Client: Which surface of the target does this nanobody cover? The target is a polymerase nucleotidyl transferase domain-containing protein from Alphaproteobacteria.

Target sequence: MEKDAVIAKLREHEGELRAAGVQALSLFGSVARGDANEQSDVDVVVQLDDDVMGRGFDYFGSLAALKEKLEFILGKPVDIVSEPIHKPRLAKEIAKDRTLAF

Starting nanobody: EVQLVESGGGLVQPGGSLRLSCAASGFTFSDYLIAWYRQAPGKGRELVAGINEDGTTEYADSVKGRFTISRDNAKNTLYLQMNSLRPEDTAVYYCAAFTLSGEHTGTLKDYWGQGTLVTVSS

A model of the two together, with the target as the first chain:
């Protein structure tokens, strides 16, 4: 799935995603670079509203549910990274490719 | 190859008890946040109980005092003792494991079992 098609689908569901706790969503990785193939996962980084997501195990459950929702919307496997990004190597990698969806 | 397999579900009368088990393979339980979630027909999946790496537990208010989560790291098995069962506890119960581990990633790793049905009915 091409980058512009992915962004268009995500924007179609922006209201639903914001209600689920997403304040901002960006693509990174092969889709953002434009070199994805049919087997590529869609890599997303999200800024989350802690009041909506909850704490402790509620947070992890909410994050897993958000990942499932994104996979349903896009029809492809999704890797989700939440901000703040604690691993410097990952943060640097995301910064190179990052493309805002909303 | 990570697998979580739930067992112990069934039909039970209100006020009864069940003990659920979750057998894990392909990873070491002690390195993960492990939890039970449930999903009733037509509802979203909700937390029941969780146990973190150091053994600290968390319970949903609706089950507090009635359910007990525990784990046996030597057997890679998670348990849920459910006492004083109510019809509203009827759901498919899922075992889940979580980590943000990995040297090269900060991504969520979540693993889920297939679920075991608990029906509480007269």
């Amino acid at each position: 799935m091409e980058k512009d098609a992915v962004i268009a689908k995500l924007r179609e569901h922006e209201g639903e995603l914001r209600a689920a706790g997403v304040q901002a969503l960006s693509l990174f990785g092969s889709v953002a670079r434009g070199d994805a193939n049919e087997q590529s996962d869609v890599d997303v980084v999200v800024q989350l509203d802690d009041d909506v997501m909850g704490r402790g195990f509620d947070y992890f459950g909410s994050l897993a549910a958000l990942k499932e929702k994104l996979e349903f919307i896009l029809g492809k496997p999704v890797d989700i990274v939440s901000e703040p990004i604690h691993k410097p190597r990952l943060a640097k990698e995301i910064a190179k490719d990052r493309t805002l969806a909303f | 190859e990570v697998q979580l397999v739930e067992s112990g579900g069934g039909l039970v009368q209100p006020g009864g008890s069940l003990r659920l088990s979750c057998a894990a393979s392909g990873f070491t339980f002690s390195d993960y946040l492990i939890a039970w979630y449930r999903q009733a027909p037509g509802k979203g999946r909700e937390l029941v109980a969780g146990i973190n790496e150091d053994g600290t537990t968390e319970y949903a208010d609706s089950v507090k005092g009635r359910f007990t989560i525990s784990r046996d790291n030597a057997k890679n098995t998670l348990y849920l003792q459910m006492n004083s069962l109510r019809p509203e506890d009827t759901a498919v119960y899922y075992c889940a494991a979580f980590t943000l581990s990995g040297e090269h990633t900060g991504t969520l790793k979540d693993y889920w079992g297939q679920g075991t049905l608990v029906t509480v009915s007269s």

Consultant: It covers a largely hydrophobic helical face, including target F57, F60, L63 and A64, and a neighbouring strand at I80. Binder L33, A35 and L47 gather around target F57, while binder F98, L100 and L108 meet F60. Binder R45 and D110 form salt bridges with target E68 and K67, respectively. Numbering is sequential along each chain, with no antibody scheme. The structures are computer models, and every effect on binding is predicted from them rather than measured.

Client: What do L100F and T105G do in CDR3?

Consultant: The variant is predicted to bind more tightly and becomes the best design so far, so both replacements carry forward. Binder F100 rests against target F60, as leucine did. Binder T105 grazed target K87 and L90, whereas glycine grazes only K87. Elsewhere, binder K109 gains a salt bridge with target D79, and binder L47 and F98 reach target D58 and F57. This pair alone cannot show which replacement helps.

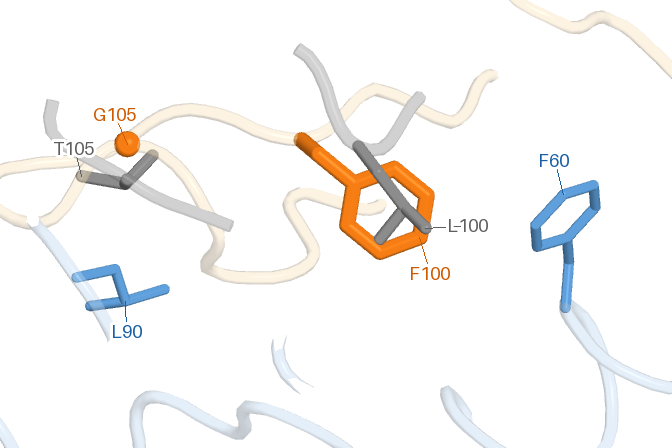
L100F and T105G are shown with target F60 and L90, with old side chains gray, new ones orange and target residues blue. These views use one predicted model apiece and draw its polar contacts as dashes; only those that persist from model to model count as bonds in the text.

Client: What about H104G with L108K, in the same loop?

Consultant: Predicted binding is far weaker, and no reliable pose emerges. Binder H104 lay against target L90, and binder L108 sat among target L63, A64 and I80. Removing a ring and putting a charge into a nonpolar patch could both be costly.

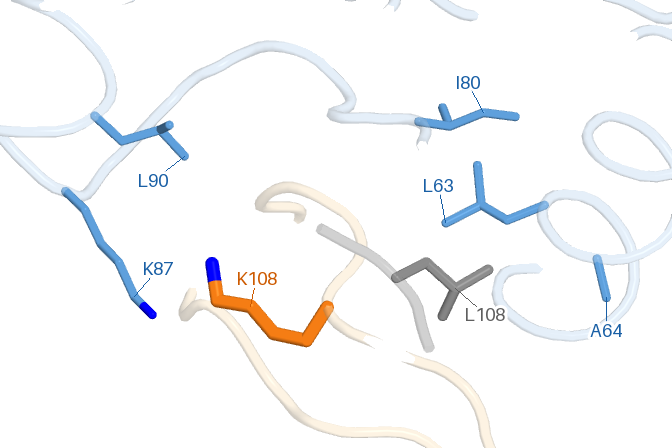
L108K is shown with target L63, A64, I80, K87 and L90.

Client: And N52L in CDR2 with L108I?

Consultant: This variant is also predicted to bind much more weakly. Binder N52 only brushed target F57, and there is no trustworthy new pose to compare. Isoleucine branches close to the main chain and might disturb the backbone hydrogen bond from binder 108 to target I80, but N52L could equally be responsible.

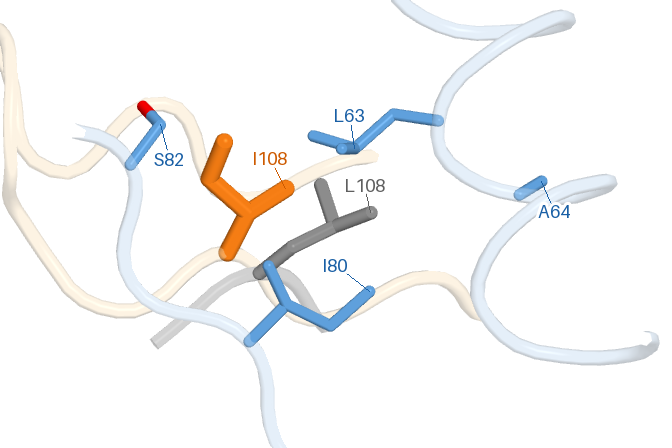
L108I appears beside target L63, A64, I80 and S82.

Client: How does G50D in CDR2 fare with D110F in CDR3?

Consultant: Much weaker binding is predicted. Binder 50 only skims target F57 either way. Phenylalanine at binder 110 touches target A64, K67 and E68 but gives up the salt bridge to K67. Binder L33, A35 and Y37 also lose contacts with target F57, so the cost may arise at either site, despite some new contacts nearby.

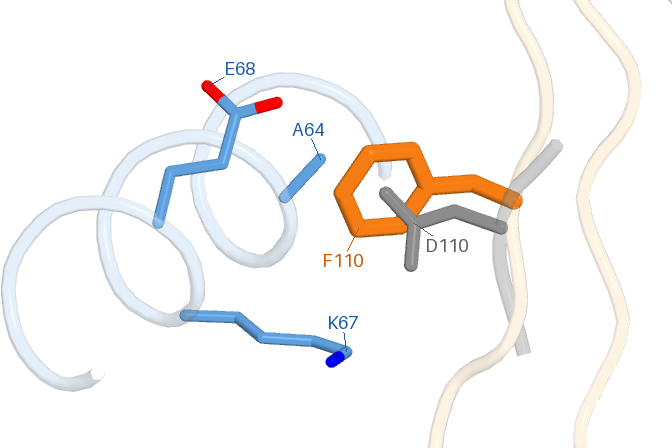
D110F is drawn with target A64, K67 and E68.

Client: What if those positions take G50R and D110N?

Consultant: The variant is predicted to bind more weakly than the best design so far. Binder R50 adds hydrogen bonds to the backbone of target G56 and F57, and binder N110 holds target K67 by a hydrogen bond instead of a salt bridge. Binder L33, A35 and Y37 again lose their F57 contacts, suggesting that a side chain at 50 unsettles that region.

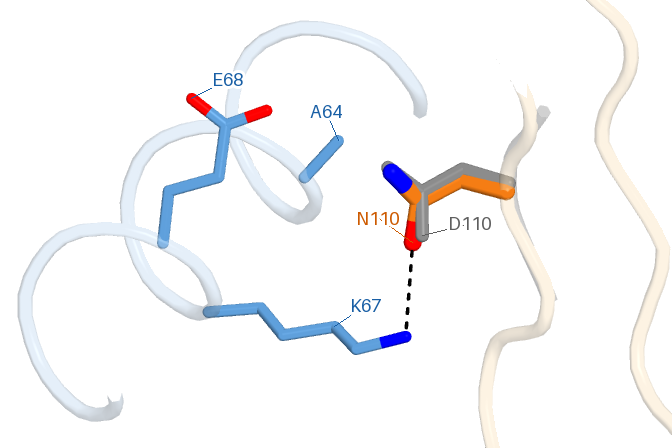
D110N is shown near target A64, K67 and E68.

Client: What happens with T107I and L108F in CDR3?

Consultant: Together they give tighter predicted binding, and both join the best design so far. Binder I107 lies against target D79, as threonine did. Binder F108 keeps leucine's contacts with target L63, A64 and I80, including the backbone hydrogen bond, and also reaches F60. The ring may fill this hydrophobic patch better, though its effect is not isolated. A like-charge approach between binder D110 and target E68 also disappears.

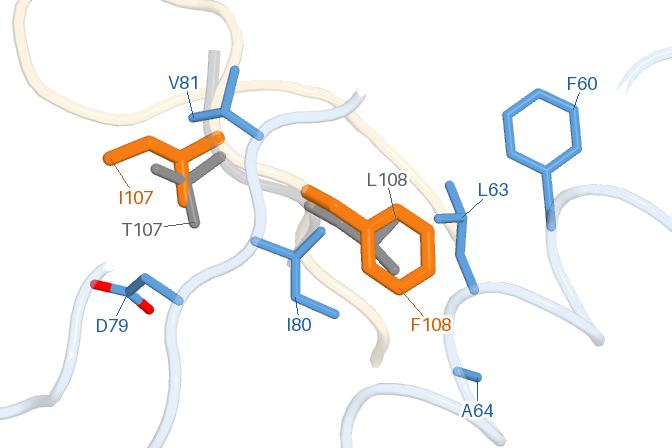
L108F and T107I appear with target F60, L63, A64, D79, I80 and V81.

Client: And the adjacent replacement G106N?

Consultant: It is predicted to bind more weakly. Glycine lightly touched target I80, V81 and L90, while asparagine presses on L90, and binder E103 now sits near the like-charged target E93. That repulsion, or the loss of glycine's backbone freedom, may outweigh the added contact.

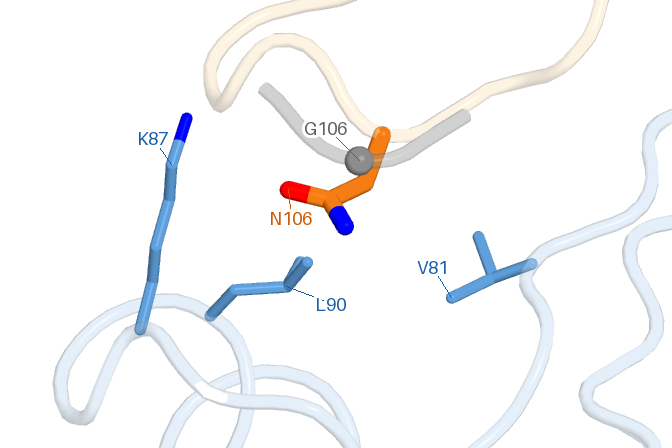
G106N is drawn with target V81, K87 and L90.

Client: What does D110G do on its own?

Consultant: Binding is predicted to be far weaker. The aspartate rested on target A64 and paired with K67, whereas glycine hardly reaches K67. Losing those interactions probably costs more than a new contact between binder I107 and target V81 returns.

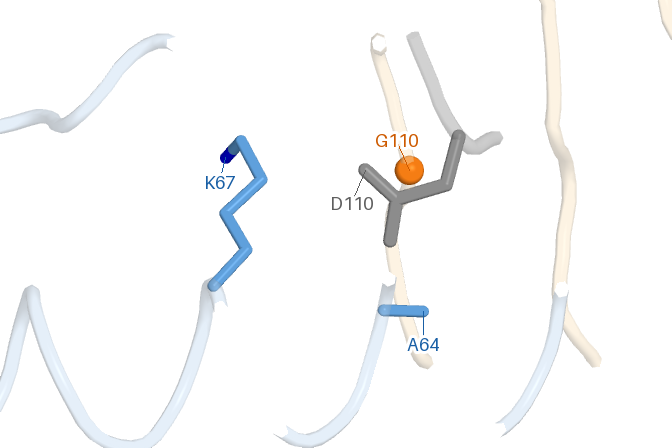
D110G is shown beside target A64 and K67.

Client: How about E58I in CDR2 with I107R?

Consultant: That pair is predicted to bind much more weakly. Binder R107 keeps contact with target D79, reaches F28 and forms salt bridges with D43 and E93. Binder I58 still touches target F57 but loses glutamate's hydrogen bond to its backbone. That loss may dominate, or the new salt bridges may not repay the cost of stripping water from the charges.

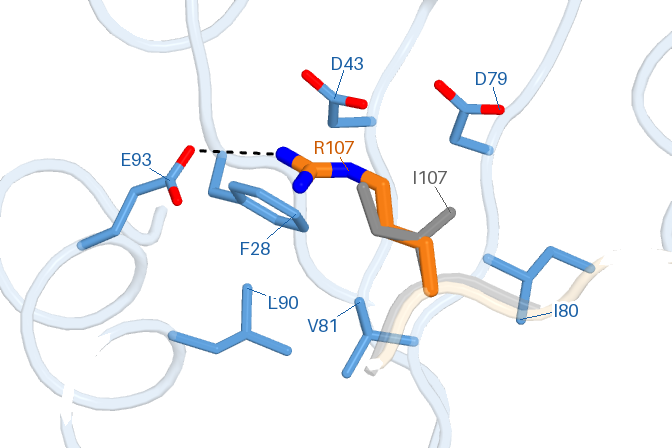
I107R appears among target residues including F28, D43, D79 and E93.

Client: What if G105T restores the original threonine?

Consultant: The prediction is weaker binding, which supports keeping glycine. Both residues only graze target K87 and L90, so the contacts do not explain it. Glycine may simply suit the loop's shape.

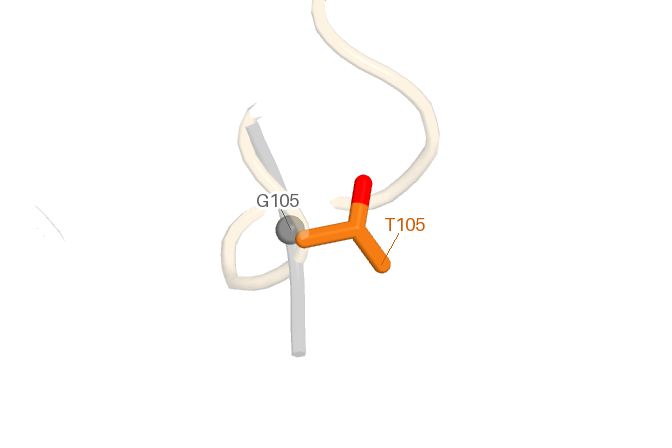
G105T is shown with no target residue close enough to draw.

Client: And I107F alone?

Consultant: This variant is predicted to bind more weakly. The ring adds target F28 and V81 to the existing D79 contact, but binder D110 again comes close to the negative target E68. A bulkier residue may shift the loop unfavourably even while touching more surface.

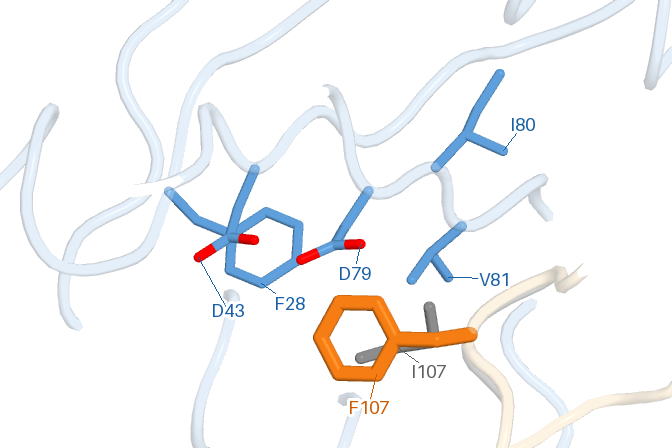
I107F is drawn with target F28, D43, D79, I80 and V81.

Client: What comes of H104Y with D110N?

Consultant: Predicted binding is about the same, so neither replacement is kept. Tyrosine extends histidine's contact with target L90 to R89 and E93, while asparagine stays on target A64 without the K67 salt bridge. A gain may offset a loss, or both replacements may be nearly neutral.

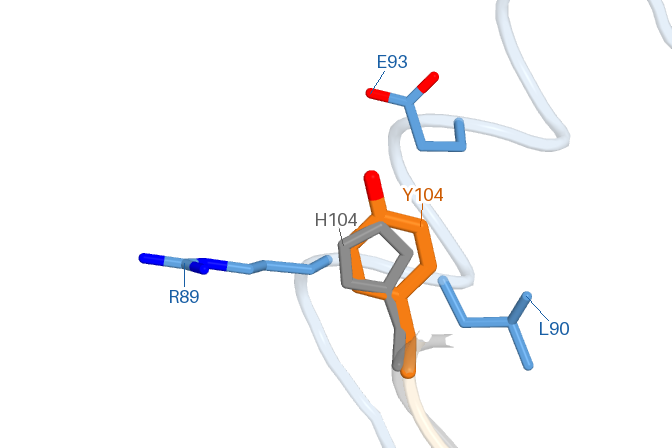
H104Y is shown with target R89, L90 and E93.

Client: What about F98E, near the start of CDR3?

Consultant: It is predicted to bind far more weakly, with no dependable pose. Binder F98 lay against target F60. Glutamate removes that aromatic pairing and brings a charge to a hydrophobic surface, which probably explains the drop.

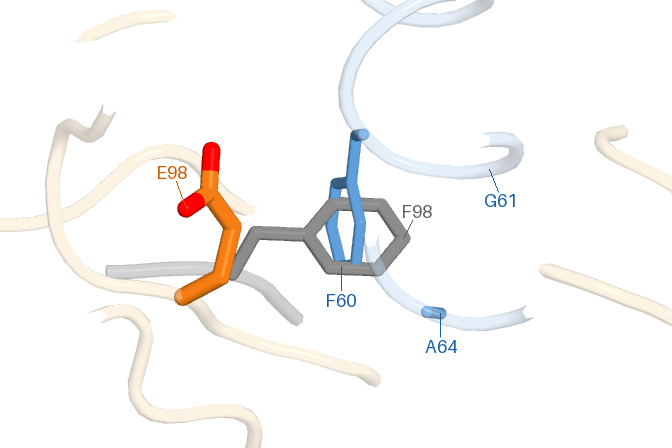
F98E appears beside target F60, G61 and A64.

Client: How does D110I fare?

Consultant: Much weaker binding is expected. Isoleucine touches target A64 and K67 but cannot form aspartate's salt bridge. Since the variant with asparagine and H104Y holds level, this position seems to need a small polar group, even if the charge is sometimes dispensable.

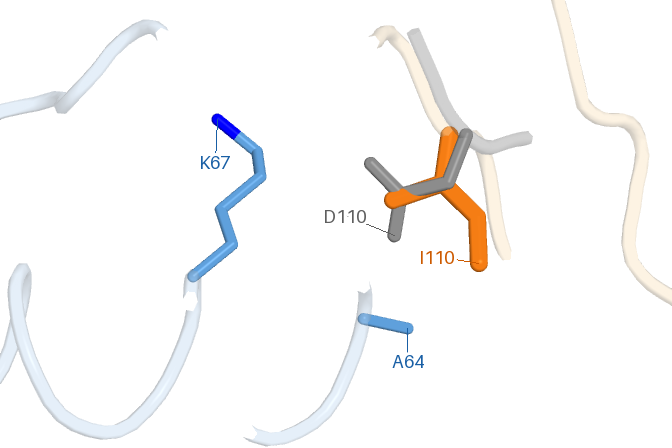
D110I is drawn with target A64 and K67.

Client: And T56I in CDR2?

Consultant: This variant is predicted to bind more tightly and becomes the best design so far. Threonine had no consistent contact with the target, and isoleucine only brushes target F57. Framework residue Y37 gains a hydrogen bond to target D58, so the benefit may be indirect; the direct contact explains little.

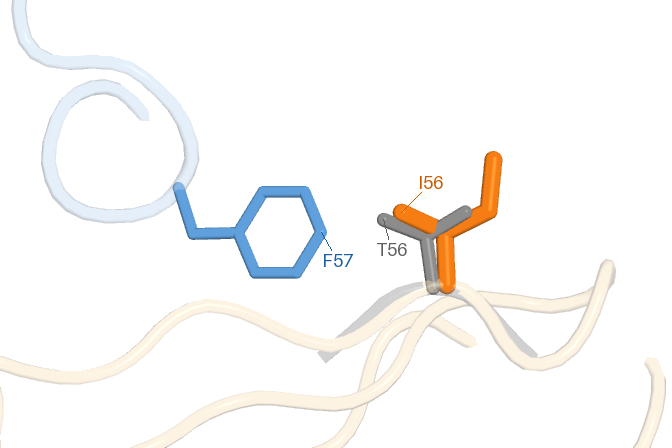
T56I is shown near target F57.

Client: What does H104Y do alongside F108L?

Consultant: The combination is predicted to bind more weakly. Tyrosine again reaches target R89 and E93, while leucine keeps the backbone bond to target I80 but loses F60. This fits a preference for phenylalanine at binder 108, although that position never changes alone.

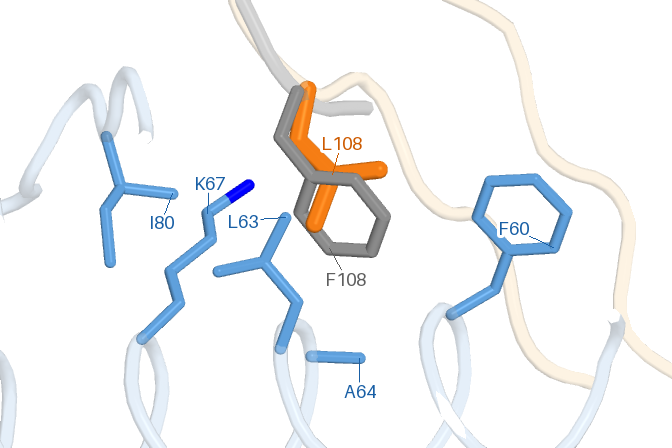
F108L appears with target F60, L63, A64, K67 and I80.

Client: What about L33I in CDR1 with D110K?

Consultant: Predicted binding is much weaker, and the pose is too uncertain to read. Binder L33 touched both target F57 and F60, and isoleucine may fit them differently. Lysine at binder 110 would face target K67 with a like charge in place of a salt bridge. Either could contribute.

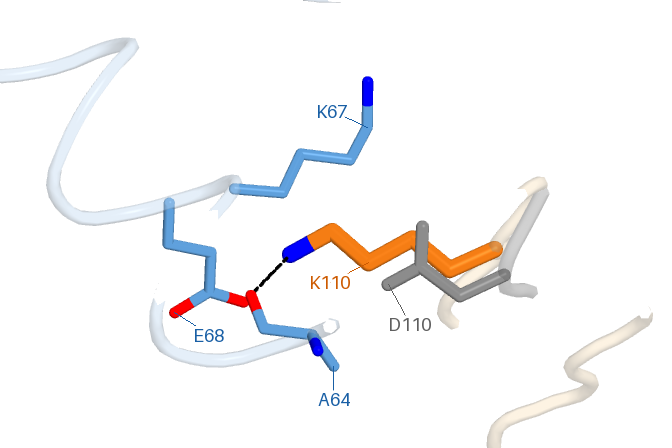
D110K is drawn beside target A64, K67 and E68.

Client: How do I51V and E58D fare in CDR2?

Consultant: The variant is predicted to bind far more weakly. Binder 51 only skims target F57 before and after. The shorter aspartate at binder 58 loses the hydrogen bond to the F57 backbone. Binder Y37 gains one there, but both it and binder L47 lose contacts with target D58. As with E58I, glutamate's reach seems important, though neither variant isolates it.

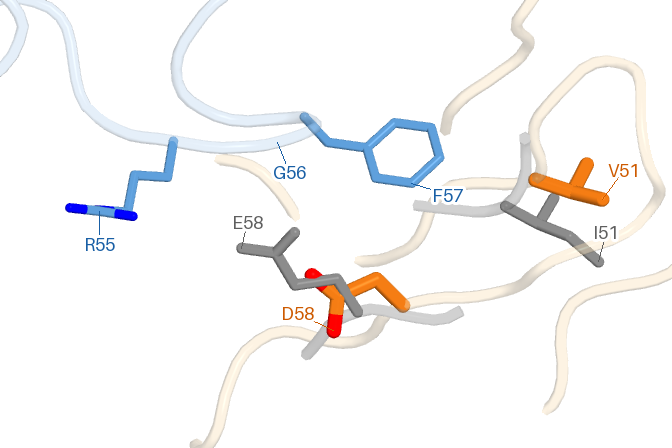
E58D and I51V are shown with target R55, G56 and F57.

Client: And G106I with I107H in CDR3?

Consultant: Much weaker binding is predicted here too. Binder I106 presses on target V81 and L90, which glycine only grazed, and binder H107 leaves target D79 for F28 and V81. Farther away, binder Y37 and L47 lose target D58, and binder E58 approaches its like charge. Added bulk in the loop may shift the whole binder.

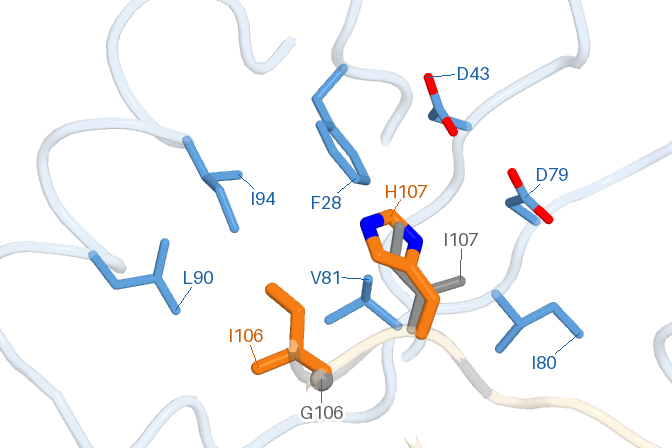
I107H and G106I appear among target residues including F28, D79, V81 and L90.

Client: Which design is best overall?

Consultant: The one carrying T56I, L100F, T105G, T107I and L108F. It is predicted to bind far more tightly than the starting nanobody, and its interface is modelled with confidence.

Final sequence: EVQLVESGGGLVQPGGSLRLSCAASGFTFSDYLIAWYRQAPGKGRELVAGINEDGITEYADSVKGRFTISRDNAKNTLYLQMNSLRPEDTAVYYCAAFTFSGEHGGIFKDYWGQGTLVTVSS

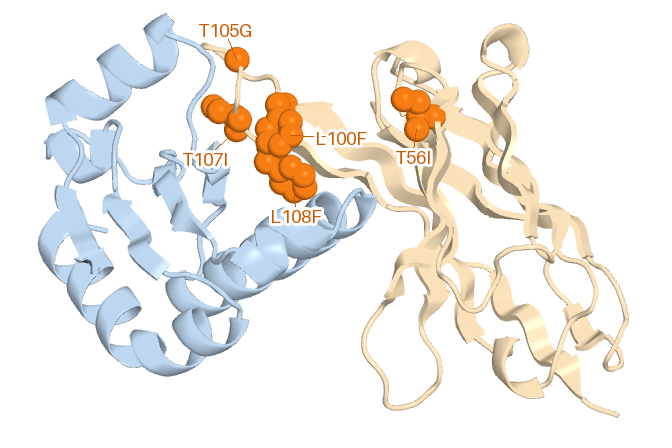
The final complex is shown with the target pale blue, the binder pale orange and side chains that differ from the start as orange spheres.

Client: So what does this target want from a binder?

Consultant: The predictions favor aromatic residues at binder 98, 100 and 108 around target F60, with 108 also covering L63 and A64 and bonding to the I80 backbone. Around target F57, they favor keeping binder L33, L47 and the hydrogen-bonding E58, with isoleucine at 56. Binder Y37 adds hydrogen bonds, and binder R45, K109 and D110 pair with target E68, D79 and K67, although of these four only 110 is varied. There, aspartate is favored and asparagine is tolerated in one combination.

They also favor glycine at binder 105 and 106, probably at 50 too, and isoleucine over larger residues at 107. They argue against charge at 98 and probably 108, and against glycine, hydrophobic residues or probably lysine at 110. Extra contacts alone are a poor guide, since several variants touch more of the target yet are predicted to bind more weakly.